# Mutating a nanobody against a Streptococcus parauberis conserved domain protein

The starting design was a 123-residue nanobody with no dependable modelled position on its target, a conserved domain protein from Streptococcus parauberis, possibly just one domain of it. All structures and binding effects described here were computed, and none was measured.

Target sequence: MKREKIPSQLVESIGWENEIVEIQFLNGYIHRFQDIPKIYFDELMLNITDEKIHDFATNNAGSRVRKERR

Starting nanobody: QVQLVESGGGLVQAGGSLRLSCAASGSILRIKLGGWYRQAPGKERELVAAITSSGSTDYADSVKGRFTISRDNAKNTVYLQMNSLKPEDTAVYYCNFFIRVRRGGILINRQYWGKGTPVTVSS

Backbone model:
């Protein structure tokens, strides 16, 4: 999945593909959220803030994927 | 079968106002997220305003304070009030709804696009 870098103190990048959102945190962990339509991702990225990311993660069922090495 | 019907576009002079409407027809239960995108020639389509089922709204910086998104759940309609229009707002405006619908006796969520309504703001 291609992810866009964002100006955040918690998150390195966020991406969307095939109704999946991946959030890559600065600590290297990736959280994956399924069944996310494009408009939800576009709304998230619209004036993105750490508060919006927190609200997104709270309102959507997600899973932590293992930390990507290197 | 669900269709989105847009109206309210056209030609307007800078400083003017337009109100776009997007109505969902057919058997729907609710609009979970509604939004307006726009696409100017040679540019990518961008989300300019969105409204949730709870009524929370969000706007692109380029339209904040000038555009207002709203919804009428009884009419399954989302509106975009565009004030203080600038030539830079010239684009085709598309509504997009994420809608809970009944299909084949089951409930599903689906995304629908309008056909687009042109807005031209002359200087």
């Amino acid at each position: 999945m291609k992810r866009e870098k964002i100006p955040s103190q918690l998150v390195e990048s966020i991406g969307w593909e095939n109704e999946i959102v991946e959030i890559q945190f600065l600590n290297g962990y990736i959280h994956r959220f399924q069944d996310i339509p494009k408009i939800y991702f576009d709304e998230l990225m619209l004036n993105i803030t750490d508060e919006k990311i927190h609200d997104f993660a709270t309102n959507n069922a997600g899973s932590r994927v293992r930390k990507e090495r290197r | 079968q669900v269709q989105l019907v847009e109206s309210g576009g056209g030609l307007v002079q800078a400083g003017g106002s337009l109100r776009l409407s997007c109505a969902a027809s057919g058997s729907i239960l609710r609009i979970k997220l509604g939004g307006w995108y726009r696409q100017a020639p040679g540019k990518e389509r961008e989300l300019v305003a969105a409204i949730t089922s709870s009524g929370s709204t969000d706007y692109a910086d380029s339209v904040k304070g000038r555009f207002t998104i709203s919804r009428d759940n009884a009419k399954n309609t989302v509106y975009l009030q565009m004030n203080s229009l600038k030539p830079e707002d010239t684009a085709v405006y598309y509504c997009n709804f994420f809608i809970r619908v009944r299909r084949g006796g089951i409930l599903i969520n689906r995304q629908y696009w309008g056909k687009g309504t042109p807005v031209t703001v002359s200087s």

Residues are numbered sequentially along each chain, without an antibody numbering scheme. Mutations were always in the nanobody, and each mutant was built from and compared with the reference, the best design up to that point.

## Gly34 to Ala, Tyr59 to Asn and Phe98 to Trp

According to the prediction, this mutant bound far better than the starting design. It settled into a defined pose, with Trp98 in CDR3 lying against the target's Pro37 and Tyr40, and Ala34 in CDR1 just grazing its Ile39. In CDR2, Asn59 made a backbone hydrogen bond to the target's Asn47. A broad indole suits proline and tyrosine rings, but this mutant alone could not apportion the credit. It became the reference, carrying all three mutations forward.

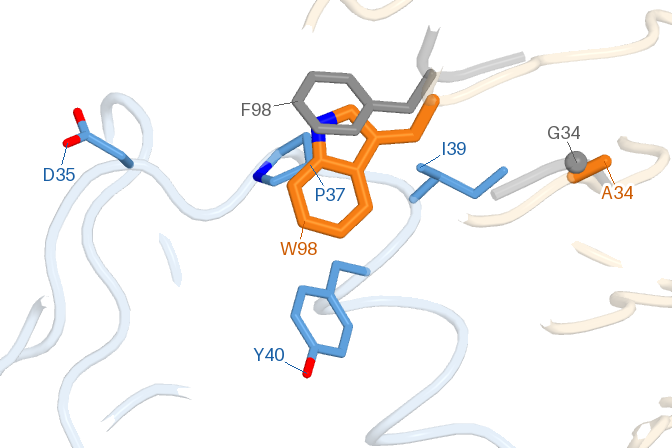
Phe98 to Trp and Gly34 to Ala, with old side chains in gray, new ones in orange and the target's Asp35, Pro37, Ile39 and Tyr40 in blue. Dashes in these pictures mark polar contacts in a single prediction; only those that persist from model to model count as bonds in the text.

## Ala34 to Phe, Asn59 to His and Trp98 to Leu

The computed verdict on these three mutations was a large loss. All three positions had touched the target, and the mutant could no longer be placed reliably. A phenyl ring may have been too much where a methyl already reached the target's Ile39, though the other mutations could also have contributed.

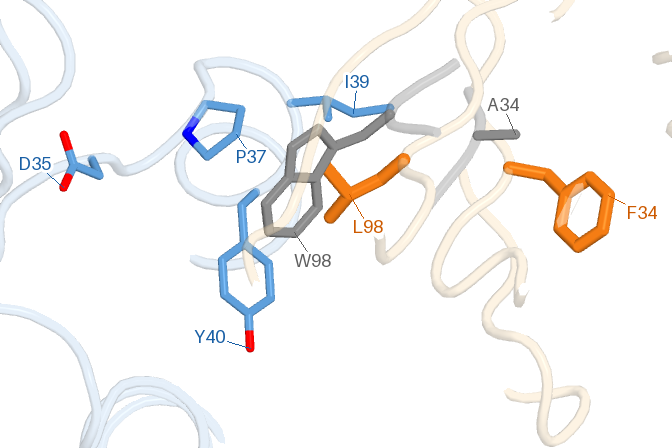
Trp98 to Leu and Ala34 to Phe, with the target's Asp35, Pro37, Ile39 and Tyr40.

## Leu33 to Trp

When Leu33 to Trp was modelled, the complex was strongly destabilized. Leu33, in CDR1, had nestled against Ile39, Tyr40 and Glu43 on a target helix, whereas tryptophan gave no settled pose. The rigid indole probably could not fit among those three residues.

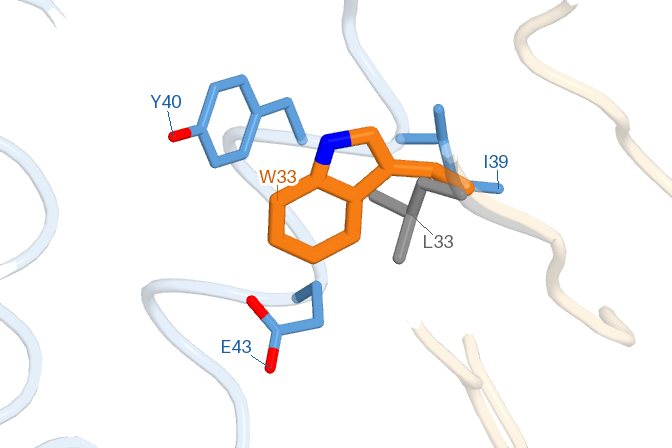
Leu33 to Trp laid onto the reference pose, with the target's Ile39, Tyr40 and Glu43.

## Asp58 to Glu, Asn59 to Lys and Gln111 to Arg

Introducing these mutations was predicted to lower binding sharply, and the pose became uncertain. Asp58, in CDR2, had touched the target's Leu46 and formed a salt bridge with its Lys52, but also lay close to the like-charged Glu43. Gln111, in CDR3, had rested on the target's Pro37 and Ile39. Glutamate kept the awkward negative charge while two long cations arrived with it, and their effects could not be separated.

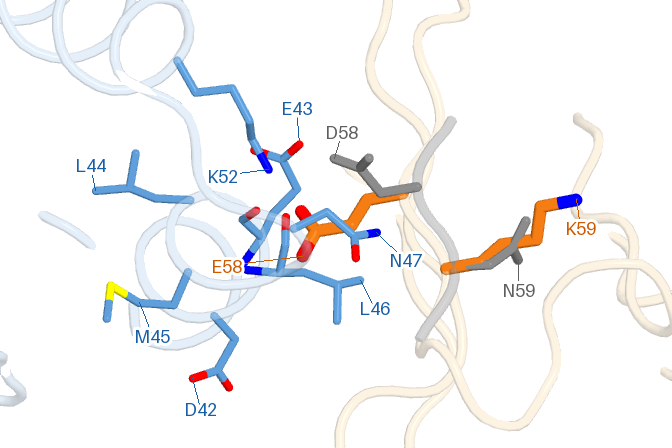
Asp58 to Glu and Asn59 to Lys laid onto the reference pose, with target residues including Glu43, Leu46, Asn47 and Lys52.

## Asp58 to Asn

Predicted binding for the Asn58 mutant seemed stronger than for the reference. The amide kept the contact with the target's Leu46 and made hydrogen bonds to the backbone of Glu43 and Leu46, with further bonds to Glu43 and Asn47. The salt bridge to the target's Lys52 went, as did a hydrogen bond from the nanobody's Lys64 to Asn47.

Asparagine has nearly the shape of aspartate, but it is neutral and can donate hydrogen bonds. Relieving the repulsion and satisfying those acceptors apparently outweighed the losses. This mutant became the reference.

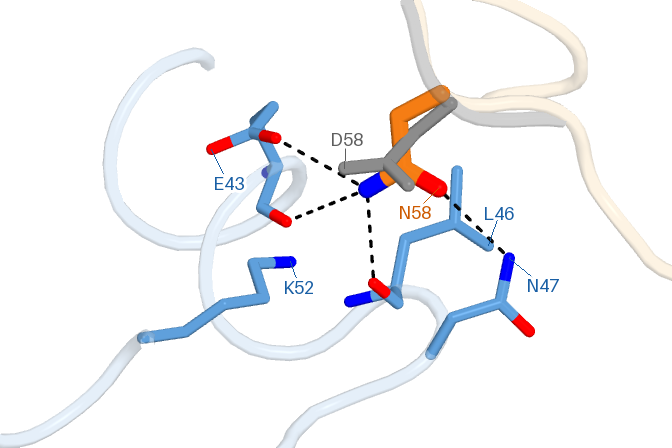
Asp58 to Asn, with the target's Glu43, Leu46, Asn47 and Lys52.

## Leu33 to Tyr, Gly35 to Arg and Asn96 to Trp

One would expect this mutant to bind much more weakly than the reference. Leu33 and CDR3's Asn96 had both leaned on the target's Ile39, and Gly35 in CDR1 had brushed it. Enlarging all three plausibly crowded out the isoleucine, and no credible pose remained.

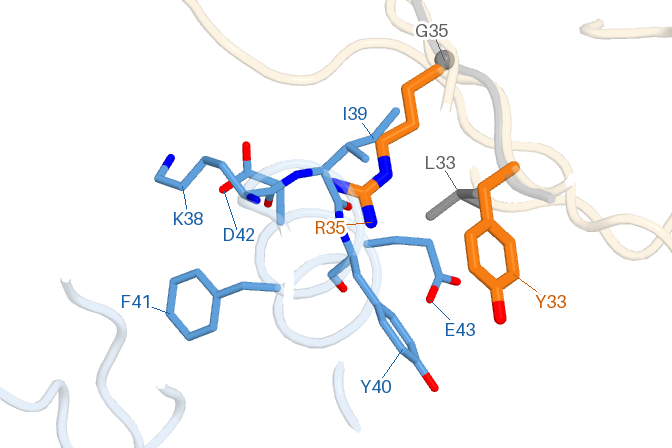
Leu33 to Tyr and Gly35 to Arg laid onto the reference pose, with the target's Lys38 through Glu43.

## Leu33 to Met

The prediction had the Met33 mutant binding about as well as the reference. Methionine met the same target residues, Ile39, Tyr40 and Glu43, and the nanobody's Asn58 picked up some packing against Glu43. A flexible, nonpolar chain of similar volume seemed an adequate substitute, but with no advantage, Leu33 stayed.

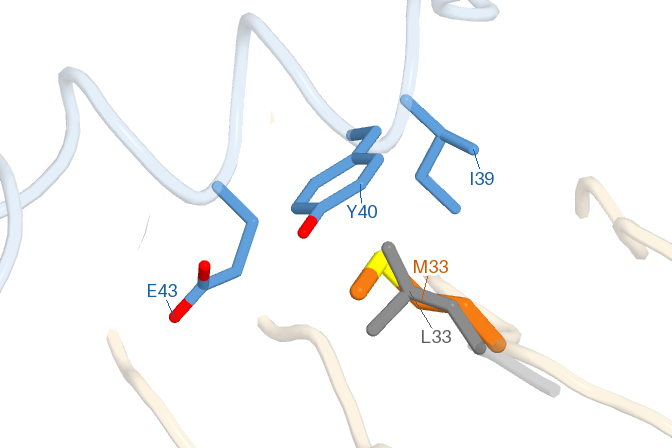
Leu33 to Met, with the target's Ile39, Tyr40 and Glu43.

## Trp98 to Leu

Scored on its own, Trp98 to Leu came out neutral in the computation. Leucine still lay against the target's Pro37 and Tyr40, so this patch did not appear to require an aromatic partner. That pointed to Phe34 or His59 as the likelier trouble in the earlier triple mutant, although the reference had since changed. Trp98 was retained.

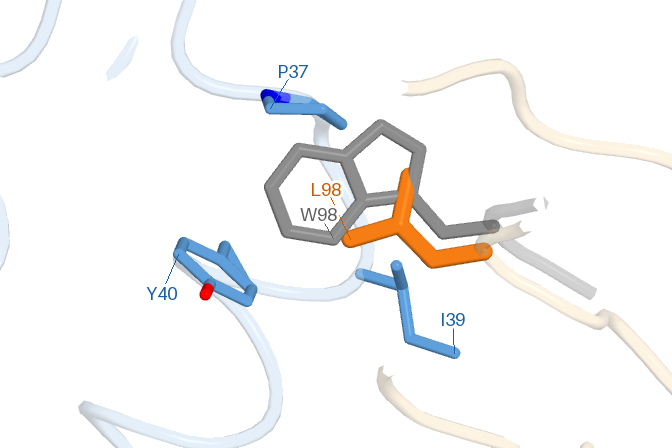
Trp98 to Leu, with the target's Pro37, Ile39 and Tyr40.

## Asn58 to Ile

Modelling Asn58 to Ile destabilized the complex severely and left the nanobody without a trustworthy position. Isoleucine might have suited the target's Leu46, but its side chain could not replace the amide's hydrogen bonds around Glu43, Leu46 and Asn47. The site appeared to need a polar partner as well as packing.

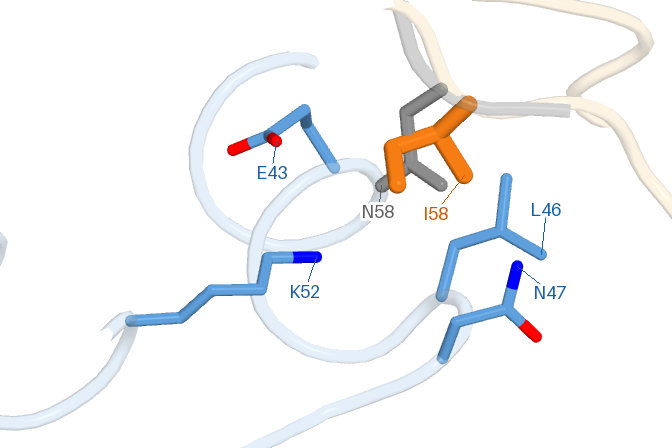
Asn58 to Ile, with the target's Glu43, Leu46, Asn47 and Lys52.

## Trp98 to Phe

Restoring Phe98 was expected to lower binding greatly. Yet phenylalanine touched the target's Pro37 and Tyr40 just as tryptophan had, so the contacts did not explain the loss. Nor did size alone, since the smaller leucine had been tolerated. The reversion did suggest that Trp98 had contributed to the first mutant's gain.

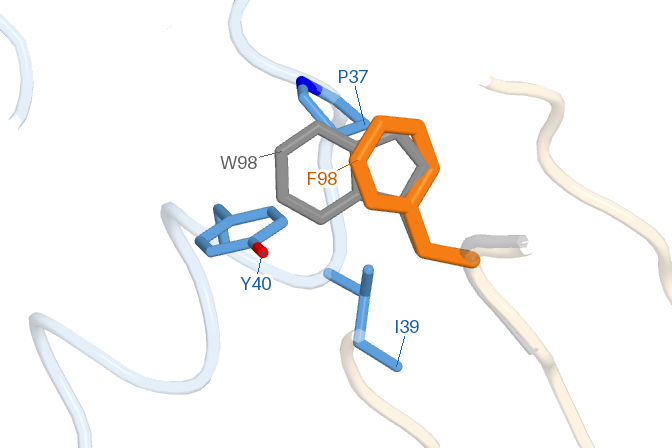
Trp98 to Phe, with the target's Pro37, Ile39 and Tyr40.

## Leu33 to Tyr, Ala50 to Ile and Asn96 to Val

Computed binding for this mutant looked far weaker than for the reference. Tyr33 and Val96 kept their predecessors' partners, while Ile50 in CDR2 reached the target's Ile39 and Asp42 as well as Glu43, which alanine had touched. The nanobody's Thr52 also met Glu43, and its Gln111 hydrogen-bonded to the backbone of the target's Lys38.

The framework, however, lost packing: Tyr37 against the target's Ile39, and Leu47 against Asp42 and Glu43. The added bulk may have propped the helix away from the framework, though no one mutation could be blamed.

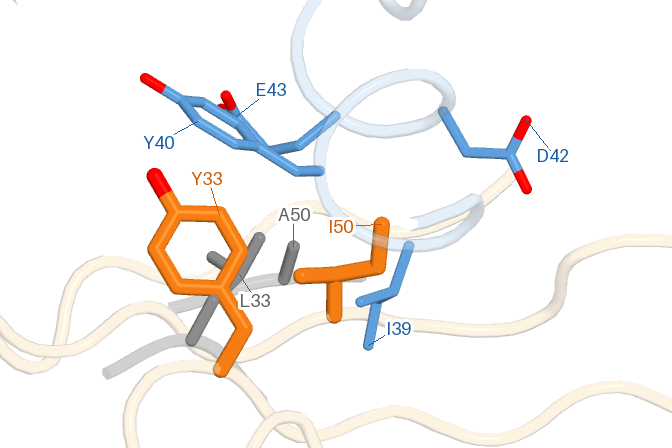
Leu33 to Tyr and Ala50 to Ile, with the target's Ile39, Tyr40, Asp42 and Glu43.

## Gln111 to Arg

The Arg111 mutant would be expected to bind far less tightly than the reference. Glutamine had rested on the target's Pro37, and with arginine the pose was no longer well defined. Its length, or its positive charge near the target's Lys38, may have been responsible. This mutation could by itself have accounted for the loss in the earlier triple mutant containing it.

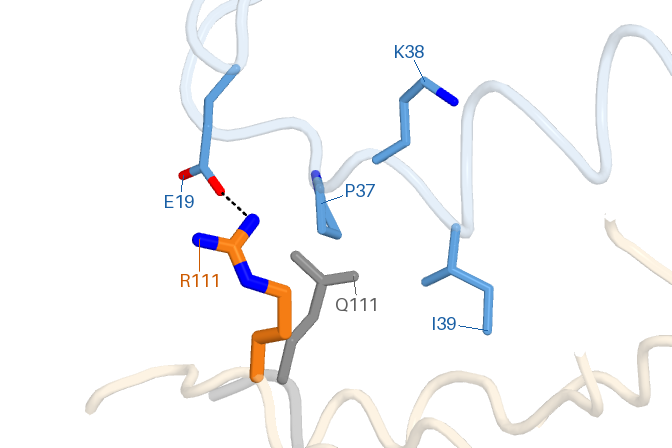
Gln111 to Arg, with the target's Glu19, Pro37, Lys38 and Ile39.

## Ala50 to Asp

By the prediction, the Asp50 mutant bound far worse than the reference. The alanine methyl had sat against the target's Glu43, and aspartate yielded no reliable pose. Pressing one carboxylate against another probably cost both repulsion and lost hydration, echoing the result with aspartate at position 58.

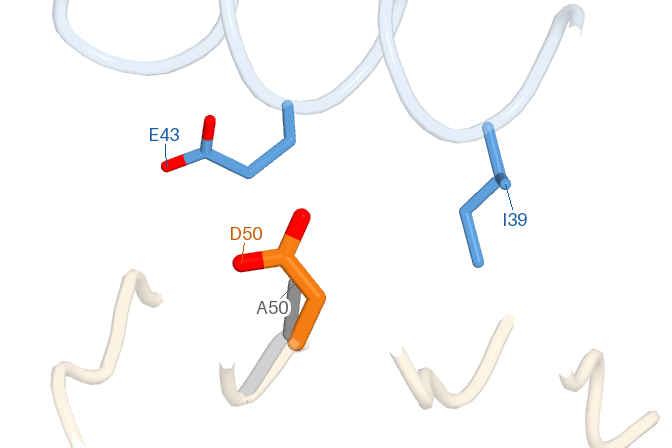
Ala50 to Asp laid onto the reference pose, with the target's Ile39 and Glu43.

## Leu33 to Phe, Asn58 to Asp and Gln111 to Lys

This combination was scored as a large predicted loss. The nanobody adopted a different pose, in which Phe33 kept only the target's Tyr40 and Asp58 lay against Ile39, away from the amide's hydrogen-bonding partners. Lys111 left the target's Pro37 and bonded to the backbone of its Gln34. Reversing the favorable Asn58 mutation likely contributed, but the rearrangement obscured the individual effects.

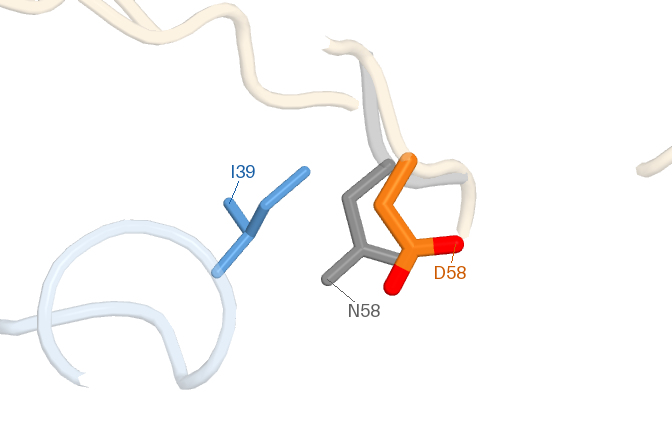
Asn58 to Asp, with the earlier nanobody laid onto the new pose and the target's Ile39 shown.

## Gln111 to Thr

With Gln111 to Thr modelled, the complex was stabilized. Threonine kept the contact with the target's Pro37, and the nanobody's Asn58 gained packing against Glu43. That extra contact had also appeared with Met33 without benefit, so it was a doubtful explanation. Perhaps a short, uncharged side chain sat against the proline with less loss of freedom than a long one. Thr111 was carried into the new reference.

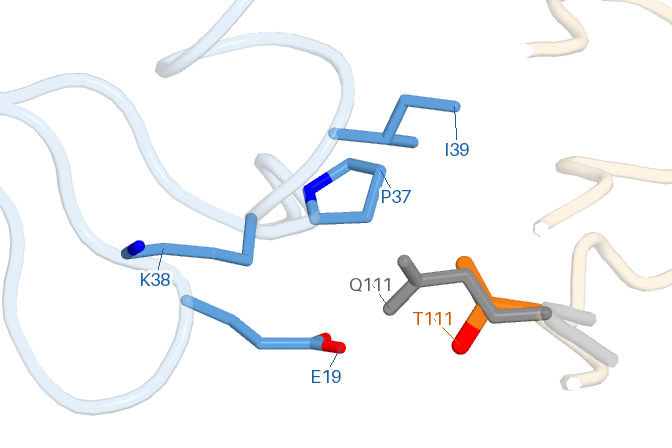
Gln111 to Thr, with the target's Glu19, Pro37, Lys38 and Ile39.

## Leu33 to Glu

Introducing Glu33 was predicted to weaken binding drastically, and no convincing pose was found. The mutation put a charge where leucine had covered the target's Ile39 and Tyr40, next to the acidic Glu43. It probably sacrificed hydrophobic packing and added repulsion at once.

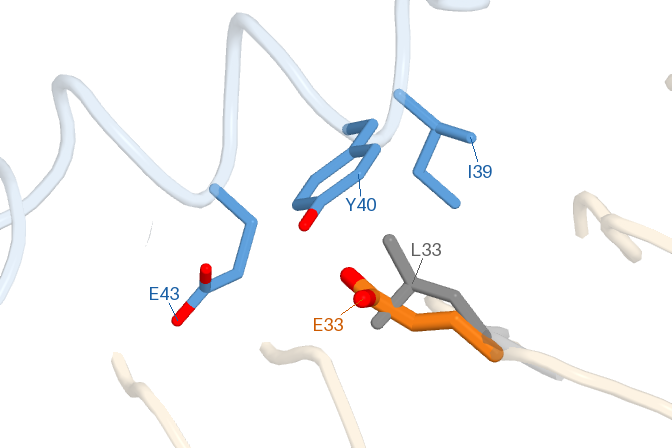
Leu33 to Glu laid onto the reference pose, with the target's Ile39, Tyr40 and Glu43.

## Asn59 to Tyr

Modelled binding for the Tyr59 mutant seemed level with the reference. The backbone hydrogen bond to the target's Asn47 survived, as one might expect of a main-chain interaction, while the nanobody's Asn58 lost its packing on Glu43 at no evident cost. Since tyrosine was the starting residue, Asn59 had probably added little to the first gain. The reference kept it nonetheless.

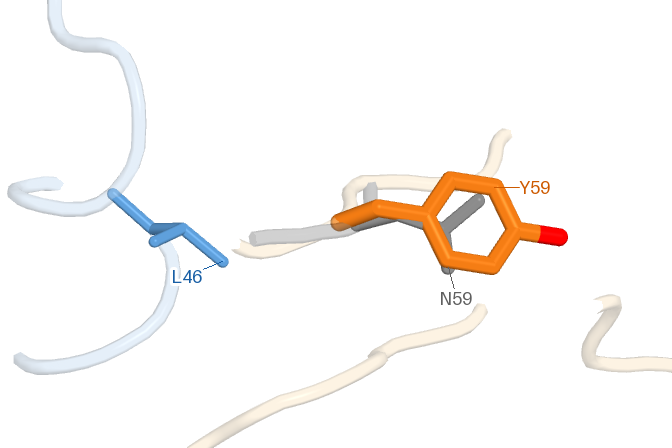
Asn59 to Tyr, with the target's Leu46.

## Asn96 to Tyr

One would expect the Tyr96 mutant to bind more weakly than the reference. Tyrosine still touched the target's Ile39, and the nanobody's Trp98 and Trp113 now reached it too. But Ala50 and Asn58 lost their packing on the target's Glu43, and Thr111 came off Pro37. The larger ring seemed to concentrate contact on Ile39 at the expense of both flanks, and it was not kept.

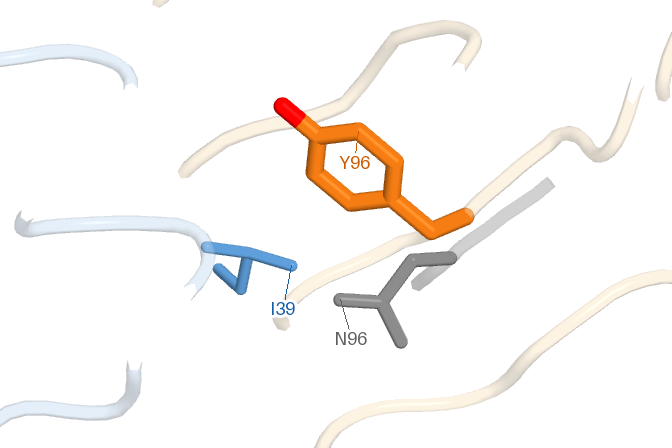
Asn96 to Tyr, with the target's Ile39.

## The resulting design and what the target favors

The best design carried Gly34 to Ala, Asp58 to Asn, Tyr59 to Asn, Phe98 to Trp and Gln111 to Thr. It was predicted to bind far better than the start, with a confidently modelled interface.

Final nanobody: QVQLVESGGGLVQAGGSLRLSCAASGSILRIKLAGWYRQAPGKERELVAAITSSGSTNNADSVKGRFTISRDNAKNTVYLQMNSLKPEDTAVYYCNFWIRVRRGGILINRTYWGKGTPVTVSS

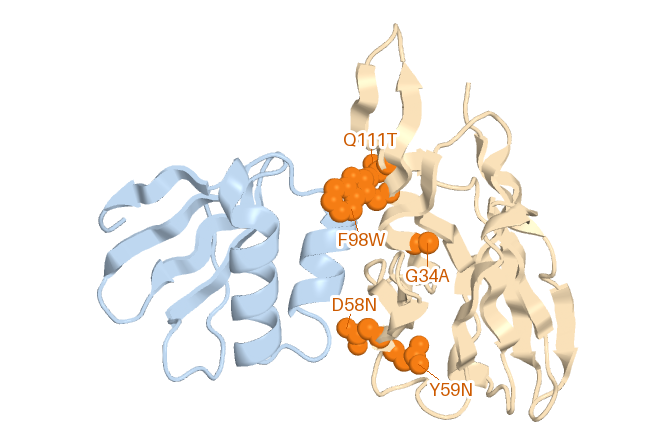
The whole final complex, with the target pale blue, the nanobody pale orange and the side chains that differ from the start as orange spheres.

The predictions favored a close fit along the target helix bearing Ile39, Tyr40, Asp42 and Glu43, extending to Pro37, Leu46 and Asn47 in the adjoining loops. Nanobody position 33 wanted a medium aliphatic side chain, leucine or methionine, against Ile39, Tyr40 and Glu43. Position 58 did best with a neutral amide, hydrogen-bonding around Glu43, Leu46 and Asn47. Over Pro37 and Tyr40, position 98 accepted tryptophan or leucine, and compact threonine was preferred at 111 beside Pro37. Position 59 bonded through its backbone and took asparagine or tyrosine.

The framework mattered to the modelled fit as well, though it was never mutated: Tyr37 covered the target's Ile39 and hydrogen-bonded to Asp42, while Leu47 lay against Asp42, Glu43 and Leu46. Keeping Ala34, Gly35, Ala50 and Asn96 small seemed to leave room for this approach, although much of that evidence came from combined mutations.

The predictions argued against acidic side chains near the target's Glu43, at nanobody positions 33, 50 or 58. They also disfavored large rings at 33 or 96, isoleucine at 58, phenylalanine at 98 and arginine at 111.